Researcher: The surface this minibinder covers is a patch of loops and neighbouring strands on an actinomycete glycosyl hydrolase, possibly one domain of the enzyme.

The target is: MAWAAGQDGGPVTPPDDSTGRITGYGGKCVDVAGASSANGAAVQLYDCNGTDAQRWTAGGDSTLKALGKCLDITAAGTANGTKVQLYDCNGSGAQVWQHRSSGELFNPASGKCLDATGPSSANGTRLQIWTCYAAANQQWTLPA

The 64-residue starting binder is: NQFDGIEKGDFTAEDFREMIGGVEEEIERTEARIAAGEDTPEVRAYLAFFRELLAIIERRLAEQ

How do they meet?

Modeller: Binder helix 2 lies across the target's Trp130 and Tyr133, while helix 3 covers target Gly118 to Ser120 and Ala135. The binder's N-terminal stretch forms backbone hydrogen bonds with target Ala134 and Ala136. All structures and binding effects here are computed, not measured.

Researcher: The first round combines F11I, M19Y, E25Q and F50W in the binder. What happens?

Modeller: Phe11 grazes target Ala134, Met19 rests on target Tyr133, Glu25 hydrogen-bonds to target Asn80 and touches Trp130, and Phe50 covers target Gly118 and Pro119. Predicted affinity falls sharply, and no reliable pose emerges. No single edit can be blamed, and the start remains the current lead.

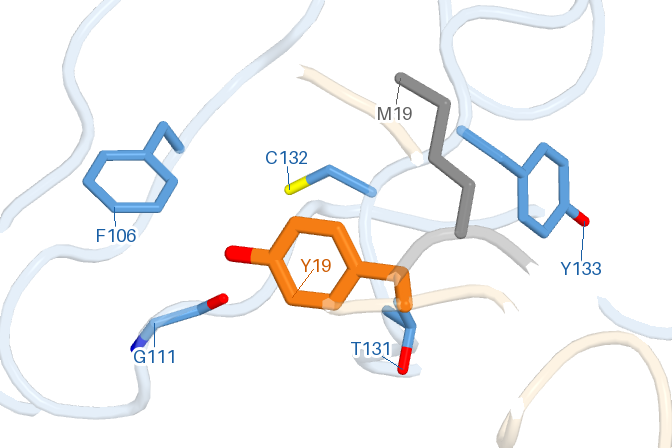
M19Y overlaid on the earlier pose near target Cys132 and Tyr133, with the old side chain gray, the new one orange and target residues blue. Dashes in these pictures mark polar contacts in a single prediction; only those that persist from model to model count as bonds in the text.

Researcher: What about G5T alone?

Modeller: Gly5 brushes target Ala134 and Gln139. Predicted binding is much weaker, and the binder's placement becomes uncertain. A beta-branched side chain may fit poorly in this part of helix 1.

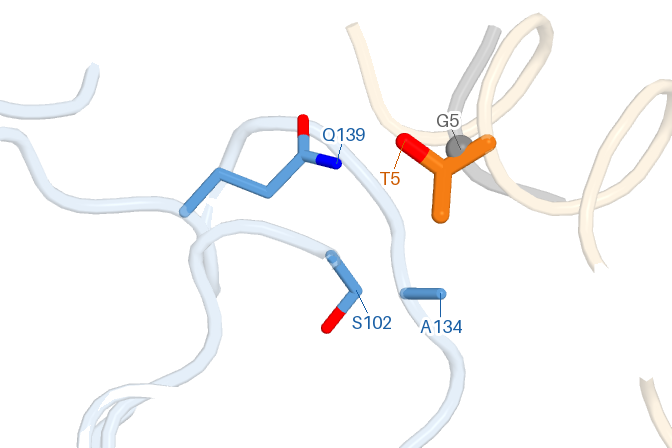
G5T on the earlier pose, near target Ser102, Ala134 and Gln139.

Researcher: And E26F, in helix 2?

Modeller: Glu26 lies against target Trp130 and hydrogen-bonds to Tyr133, but sits near the target's Asp115, another negative charge. The edit underperforms in silico. Phe26 touches target Gly118 and Trp130, while binder Phe50 loses Gly118. The ring removes the repulsion but may suit this partly polar site poorly.

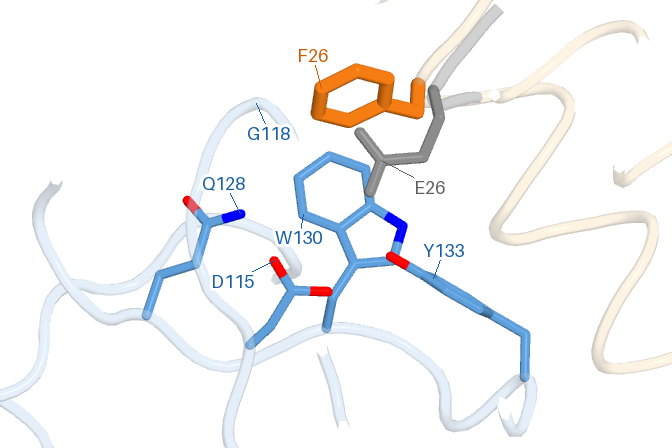
E26F among target Asp115, Gly118, Trp130 and Tyr133.

Researcher: How do Q2Y and Y46Q fare together?

Modeller: Gln2 hydrogen-bonds to target Tyr25 and pairs backbones with Ala136, and Tyr46 covers target Gly118 to Ser120. The pair is computed to be highly unfavorable. There is no dependable pose, and either edit could be responsible.

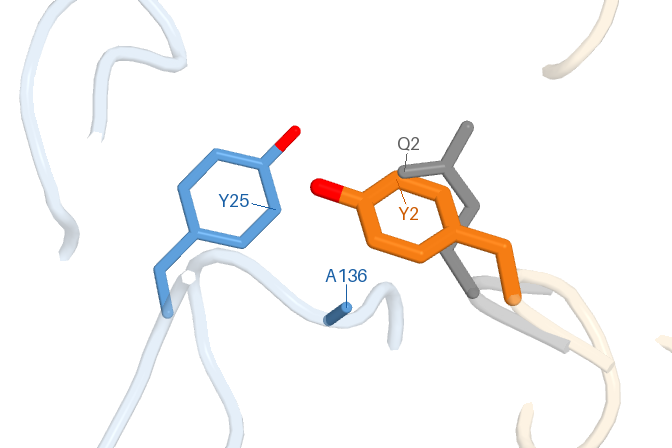
Q2Y on the earlier pose, beside target Tyr25 and Ala136.

Researcher: What does F50H do?

Modeller: Phe50 sits against target Gly118 and Pro119. With histidine, predicted affinity falls steeply and the complex is poorly defined. Glycine and proline offer a good surface for a nonpolar ring, which the smaller, more polar imidazole probably covers less well.

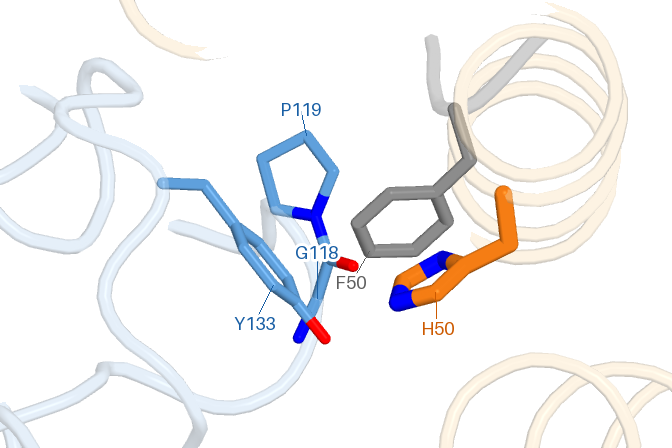
F50H beside target Gly118, Pro119 and Tyr133.

Researcher: Suppose a charge is reversed, with E26K.

Modeller: This again replaces the glutamate that touches target Trp130 and Tyr133 near Asp115. Predicted binding is stronger, making this the current lead. Lys26 keeps the Trp130 contact but loses the Tyr133 bond, and binder Arg29 gains a hydrogen bond to target Asn80's backbone. E26F also removed the acid and gained that bond, so the advantage likely comes from a flexible, positive side chain near target Asp115.

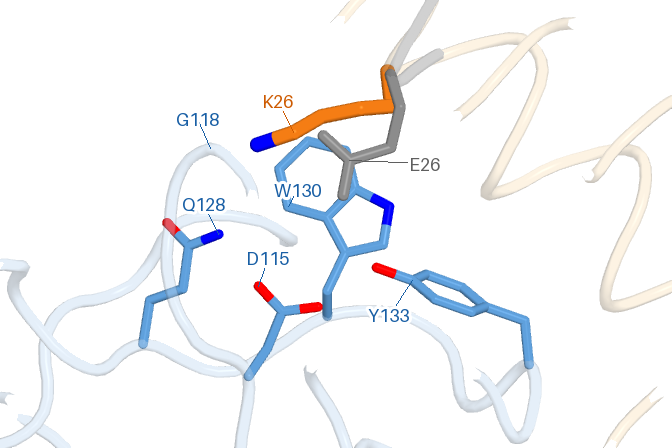
E26K among target Asp115, Trp130 and Tyr133.

Researcher: On that design, what comes of G5A, T12S, K26Q and F49Y?

Modeller: Gly5 skims target Ala134 and Gln139, Thr12 has no lasting contact, Lys26 leans on target Trp130, and Phe49 covers target Pro119 and Ala135. Predicted affinity rises, and all four edits carry forward. Gln26 restores the hydrogen bond to target Tyr133 without a negative charge. Tyr49 keeps the ring contacts and adds hydrogen bonds to target Asn137 and the backbone of Ala136 and Asn137. Ala5 touches the target only lightly, and Ser12 stays free. The new bonds plausibly outweigh losses such as binder Ile6's backbone bond to target Ala134, though no edit is isolated.

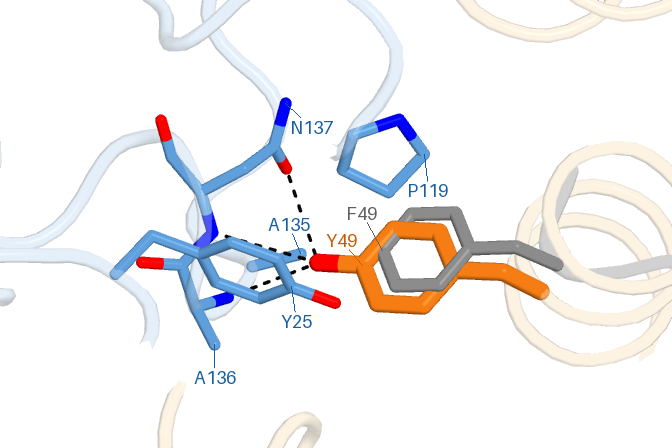
F49Y beside target Pro119, Ala135, Ala136 and Asn137.

Researcher: What about E18Q with Q26I?

Modeller: Glu18 only just reaches target Gly111 and Thr131, while Gln26 engages target Trp130 and Tyr133. The variant badly underperforms in silico, with no trustworthy pose. Isoleucine cannot make glutamine's hydrogen bond, a possible cause, though E18Q may contribute.

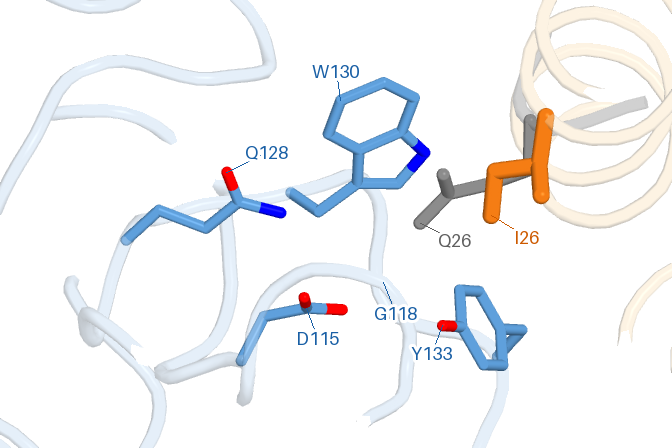
Q26I among target Asp115, Trp130 and Tyr133.

Researcher: And M19Y by itself?

Modeller: Met19 rests on target Tyr133. Predicted binding is far weaker, even though Tyr19 touches both target Cys132 and Tyr133. The contacts do not explain the loss.

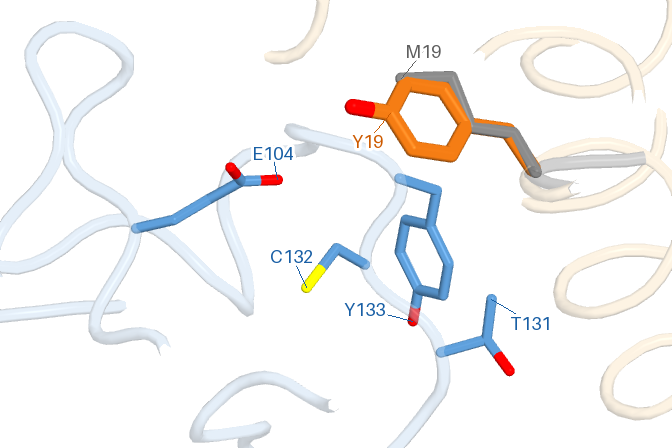
M19Y beside target Thr131, Cys132 and Tyr133.

Researcher: How does the round with G9I and L53A go?

Modeller: Gly9, in a loop, makes no persistent contact, and Leu53 lies against target Tyr133 and Ala135. The pair outperforms the current lead in silico and is kept. Ile9 reaches target Ser102, while Ala53 leaves the interface. Binder Ile6 and Phe11 gain contacts with target Ala135 and Ala134, respectively. The N-terminal region may settle more closely, through either edit or both.

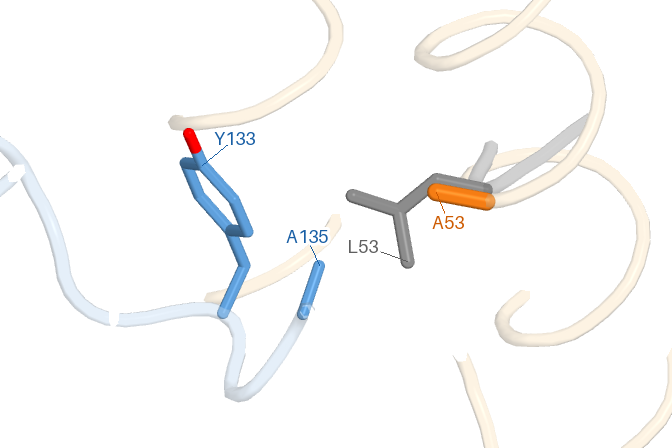
L53A beside target Tyr133 and Ala135.

Researcher: Take Q2T, A5L, Y49D and F50W.

Modeller: Gln2 pairs with target Ala136, Ala5 grazes the target around Ser102, Tyr49 bonds to target Ala136 and Asn137, and Phe50 covers target Gly118, Pro119 and Tyr133. Predicted affinity falls a long way, leaving no credible pose. Losing one helix 3 ring and enlarging its neighbour could be the cause, but the effects cannot be separated.

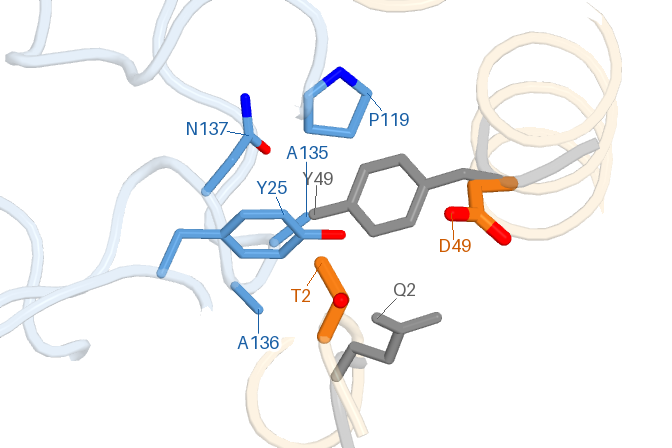
Q2T and Y49D on the earlier pose, near target Tyr25, Pro119, Ala136 and Asn137.

Researcher: What follows from G22W and Q26L?

Modeller: Gly22's backbone hydrogen-bonds to target Trp130, and Gln26 touches that ring while bonding to target Tyr133. The combination is computed to be very unfavorable, and its placement is unresolved. Tryptophan may crowd a close approach that glycine allows, and leucine lacks a polar tip.

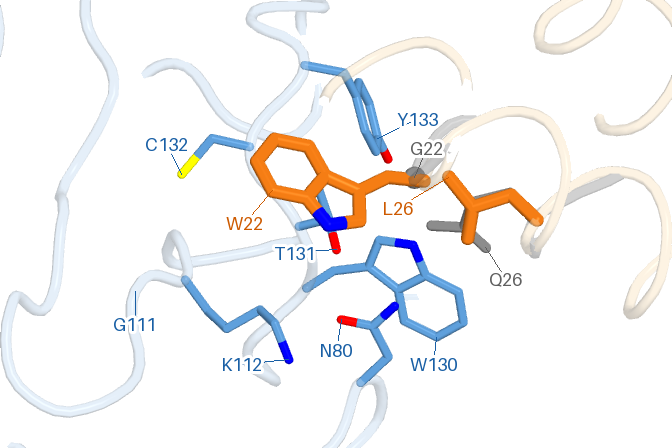
G22W and Q26L on the earlier pose, near target Asn80, Trp130 and Tyr133.

Researcher: And M19E with Q26M?

Modeller: Met19 and Gln26 both contact target Tyr133. Predicted binding is much weaker, with no well-defined complex. Putting a charge against that ring while giving up glutamine's hydrogen bond is a plausible reason.

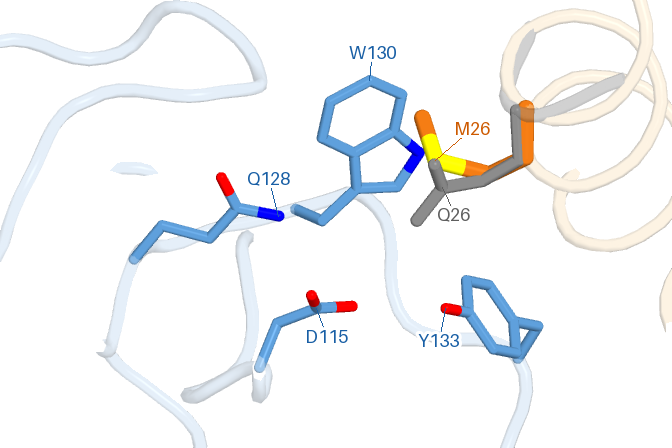
Q26M on the earlier pose, among target Asp115, Trp130 and Tyr133.

Researcher: What about N1Q, A5E, Y46N and Y49F?

Modeller: Asn1 has no stable partner, Ala5 brushes target Ser102, Tyr46 covers target Gly118 to Ser120, and Tyr49 bonds to target Ala136 and Asn137. Predicted affinity is about unchanged, so the current lead stays. Phe49 loses the hydrogen bonds, but Asn46 gains one to target Gly118's backbone, and Glu5 rests on target Ser102. Gains and losses may cancel.

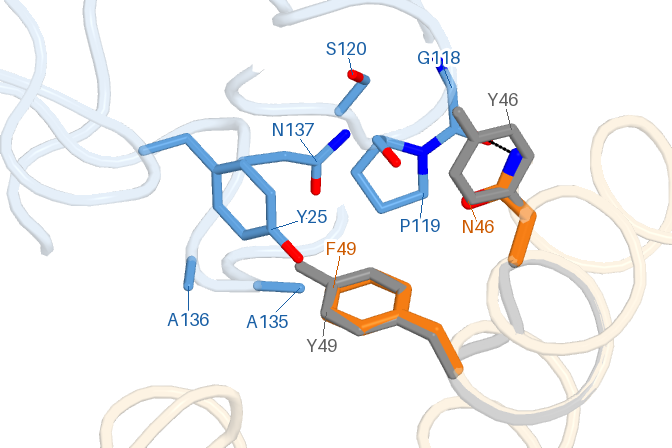
Y49F and Y46N beside target Gly118, Pro119 and Asn137.

Researcher: And A5L, R29Q, Y46R and Y49F?

Modeller: Ala5, Tyr46 and Tyr49 start with those same contacts, and Arg29 lies on target Trp130. This set underperforms in silico by a wide margin. Leu5 meets target Ser102 and Gln139, but Gln29 scarcely reaches Trp130, Arg46 loses target Ser120, and Phe49 loses its hydrogen bonds and its contact with target Asn137. Y49F also appears in the previous round, so the other edits probably matter.

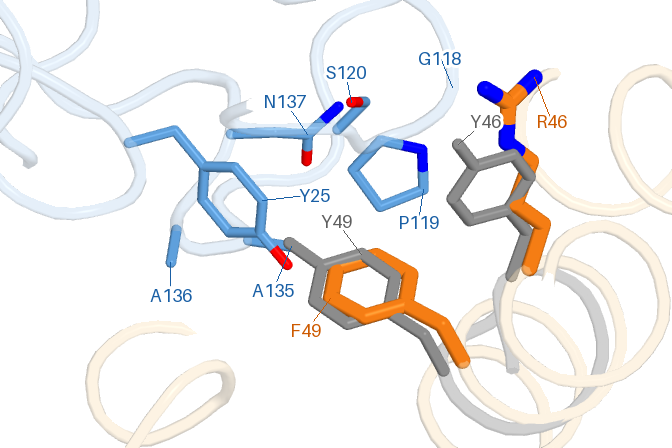
Y49F and Y46R beside target Pro119, Ser120 and Asn137.

Researcher: How do Q2Y, I6M, S12T and Q26K fare?

Modeller: Gln2 pairs with target Ala136, Ile6 covers target Ala134 and Ala135, Ser12 is free, and Gln26 engages target Trp130 and Tyr133. Predicted affinity falls sharply, without a reliable pose. Thr12 and Lys26 both belonged to an earlier lead, which casts suspicion on Q2Y or I6M without settling it.

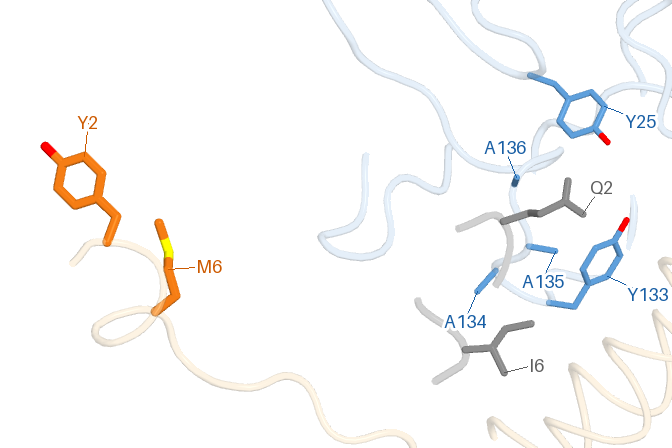
Q2Y and I6M on the earlier pose, near target Tyr25 and Ala134 to Ala136.

Researcher: What does I9Q do?

Modeller: Ile9 touches target Ser102. Predicted binding holds roughly level, and the edit is not kept. Gln9 retains the contact and hydrogen-bonds to the backbone of target Ser101 and Ser102. Those bonds may merely replace bonds to water.

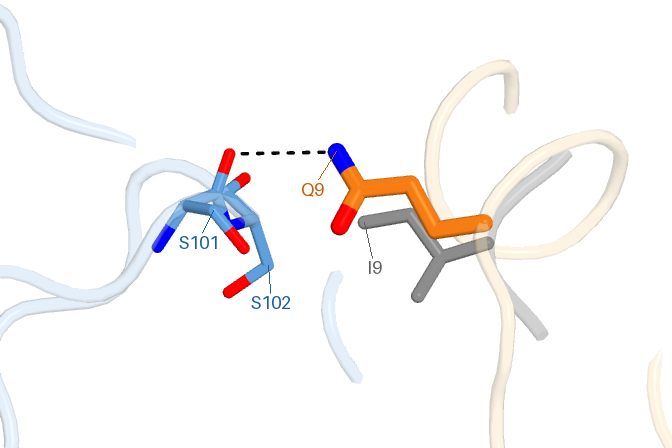
I9Q beside target Ser101 and Ser102.

Researcher: Consider E25D, Q26N, Y46L and F50L.

Modeller: Glu25 and Gln26 hydrogen-bond to target Asn80 and Tyr133, respectively, while Tyr46 and Phe50 cover target Gly118 and Pro119. The set is computed to be strongly unfavorable, with no clear docking position. Shorter polar side chains may miss their partners, and leucines lack flat faces, but the individual costs are unknown.

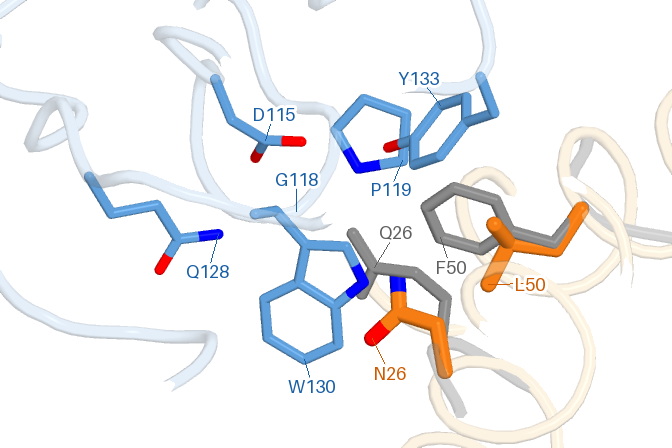
Q26N and F50L on the earlier pose, near target Pro119, Trp130 and Tyr133.

Researcher: And Q2W?

Modeller: Gln2 pairs backbones with target Ala136. Predicted binding is far weaker. Trp2 keeps that bond and leans on Ala136, while binder Tyr49 loses contact with target Tyr25. The bulky ring may disturb this corner, though the contacts hardly explain so large a drop.

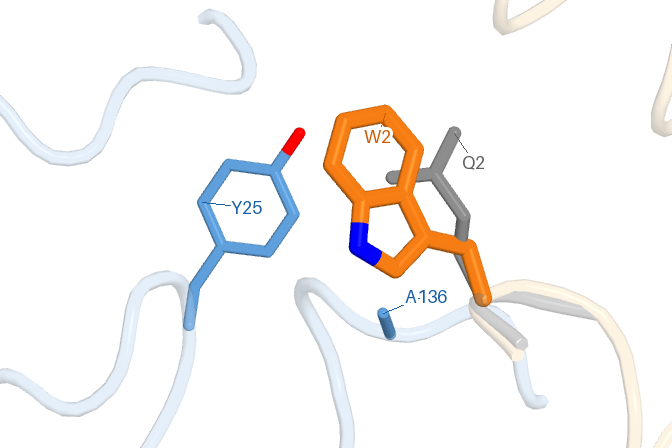
Q2W beside target Tyr25 and Ala136.

Researcher: Which design comes out best overall?

Modeller: The one from the G9I and L53A round, whose predicted binding is far stronger than the start's. It carries G5A, G9I, T12S, E26Q, F49Y and L53A.

Its sequence is: NQFDAIEKIDFSAEDFREMIGGVEEQIERTEARIAAGEDTPEVRAYLAYFREALAIIERRLAEQ

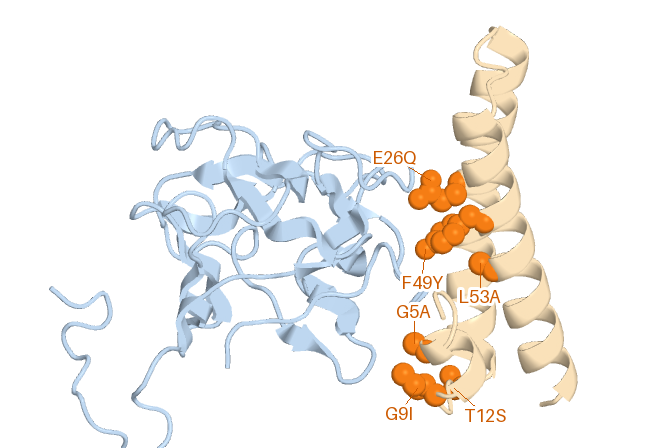
The whole final complex, with the target pale blue, the binder pale orange and side chains that differ from the start as orange spheres.

Researcher: So what does this target want from a binder?

Modeller: Around target Trp130 and Tyr133, the predictions favor a helix with nonpolar Met19 and Val23, a tiny Gly22, and long polar side chains in Glu25 and Arg29. Binder position 26, near target Asp115, does best when long, polar and not acidic, as with glutamine or lysine.

Over target Gly118 and Pro119, they favor binder Phe50 flanked by Tyr46 and Tyr49, with Tyr49 also bonding to target Asn137, although Asn46 with Phe49 is tolerated in one combination. Along target Ala134 to Ala136, they favor keeping binder Gln2, Phe3, Ile6 and Phe11, while position 9 accepts isoleucine or glutamine against target Ser102.

Single edits argue against tryptophan at binder position 2, threonine at 5, tyrosine at 19, phenylalanine at 26 and histidine at 50. Combined edits suggest, less firmly, avoiding other nonpolar residues at 26 and extra bulk at 22 or 50. A larger side chain that touches more of this target does not reliably raise predicted affinity.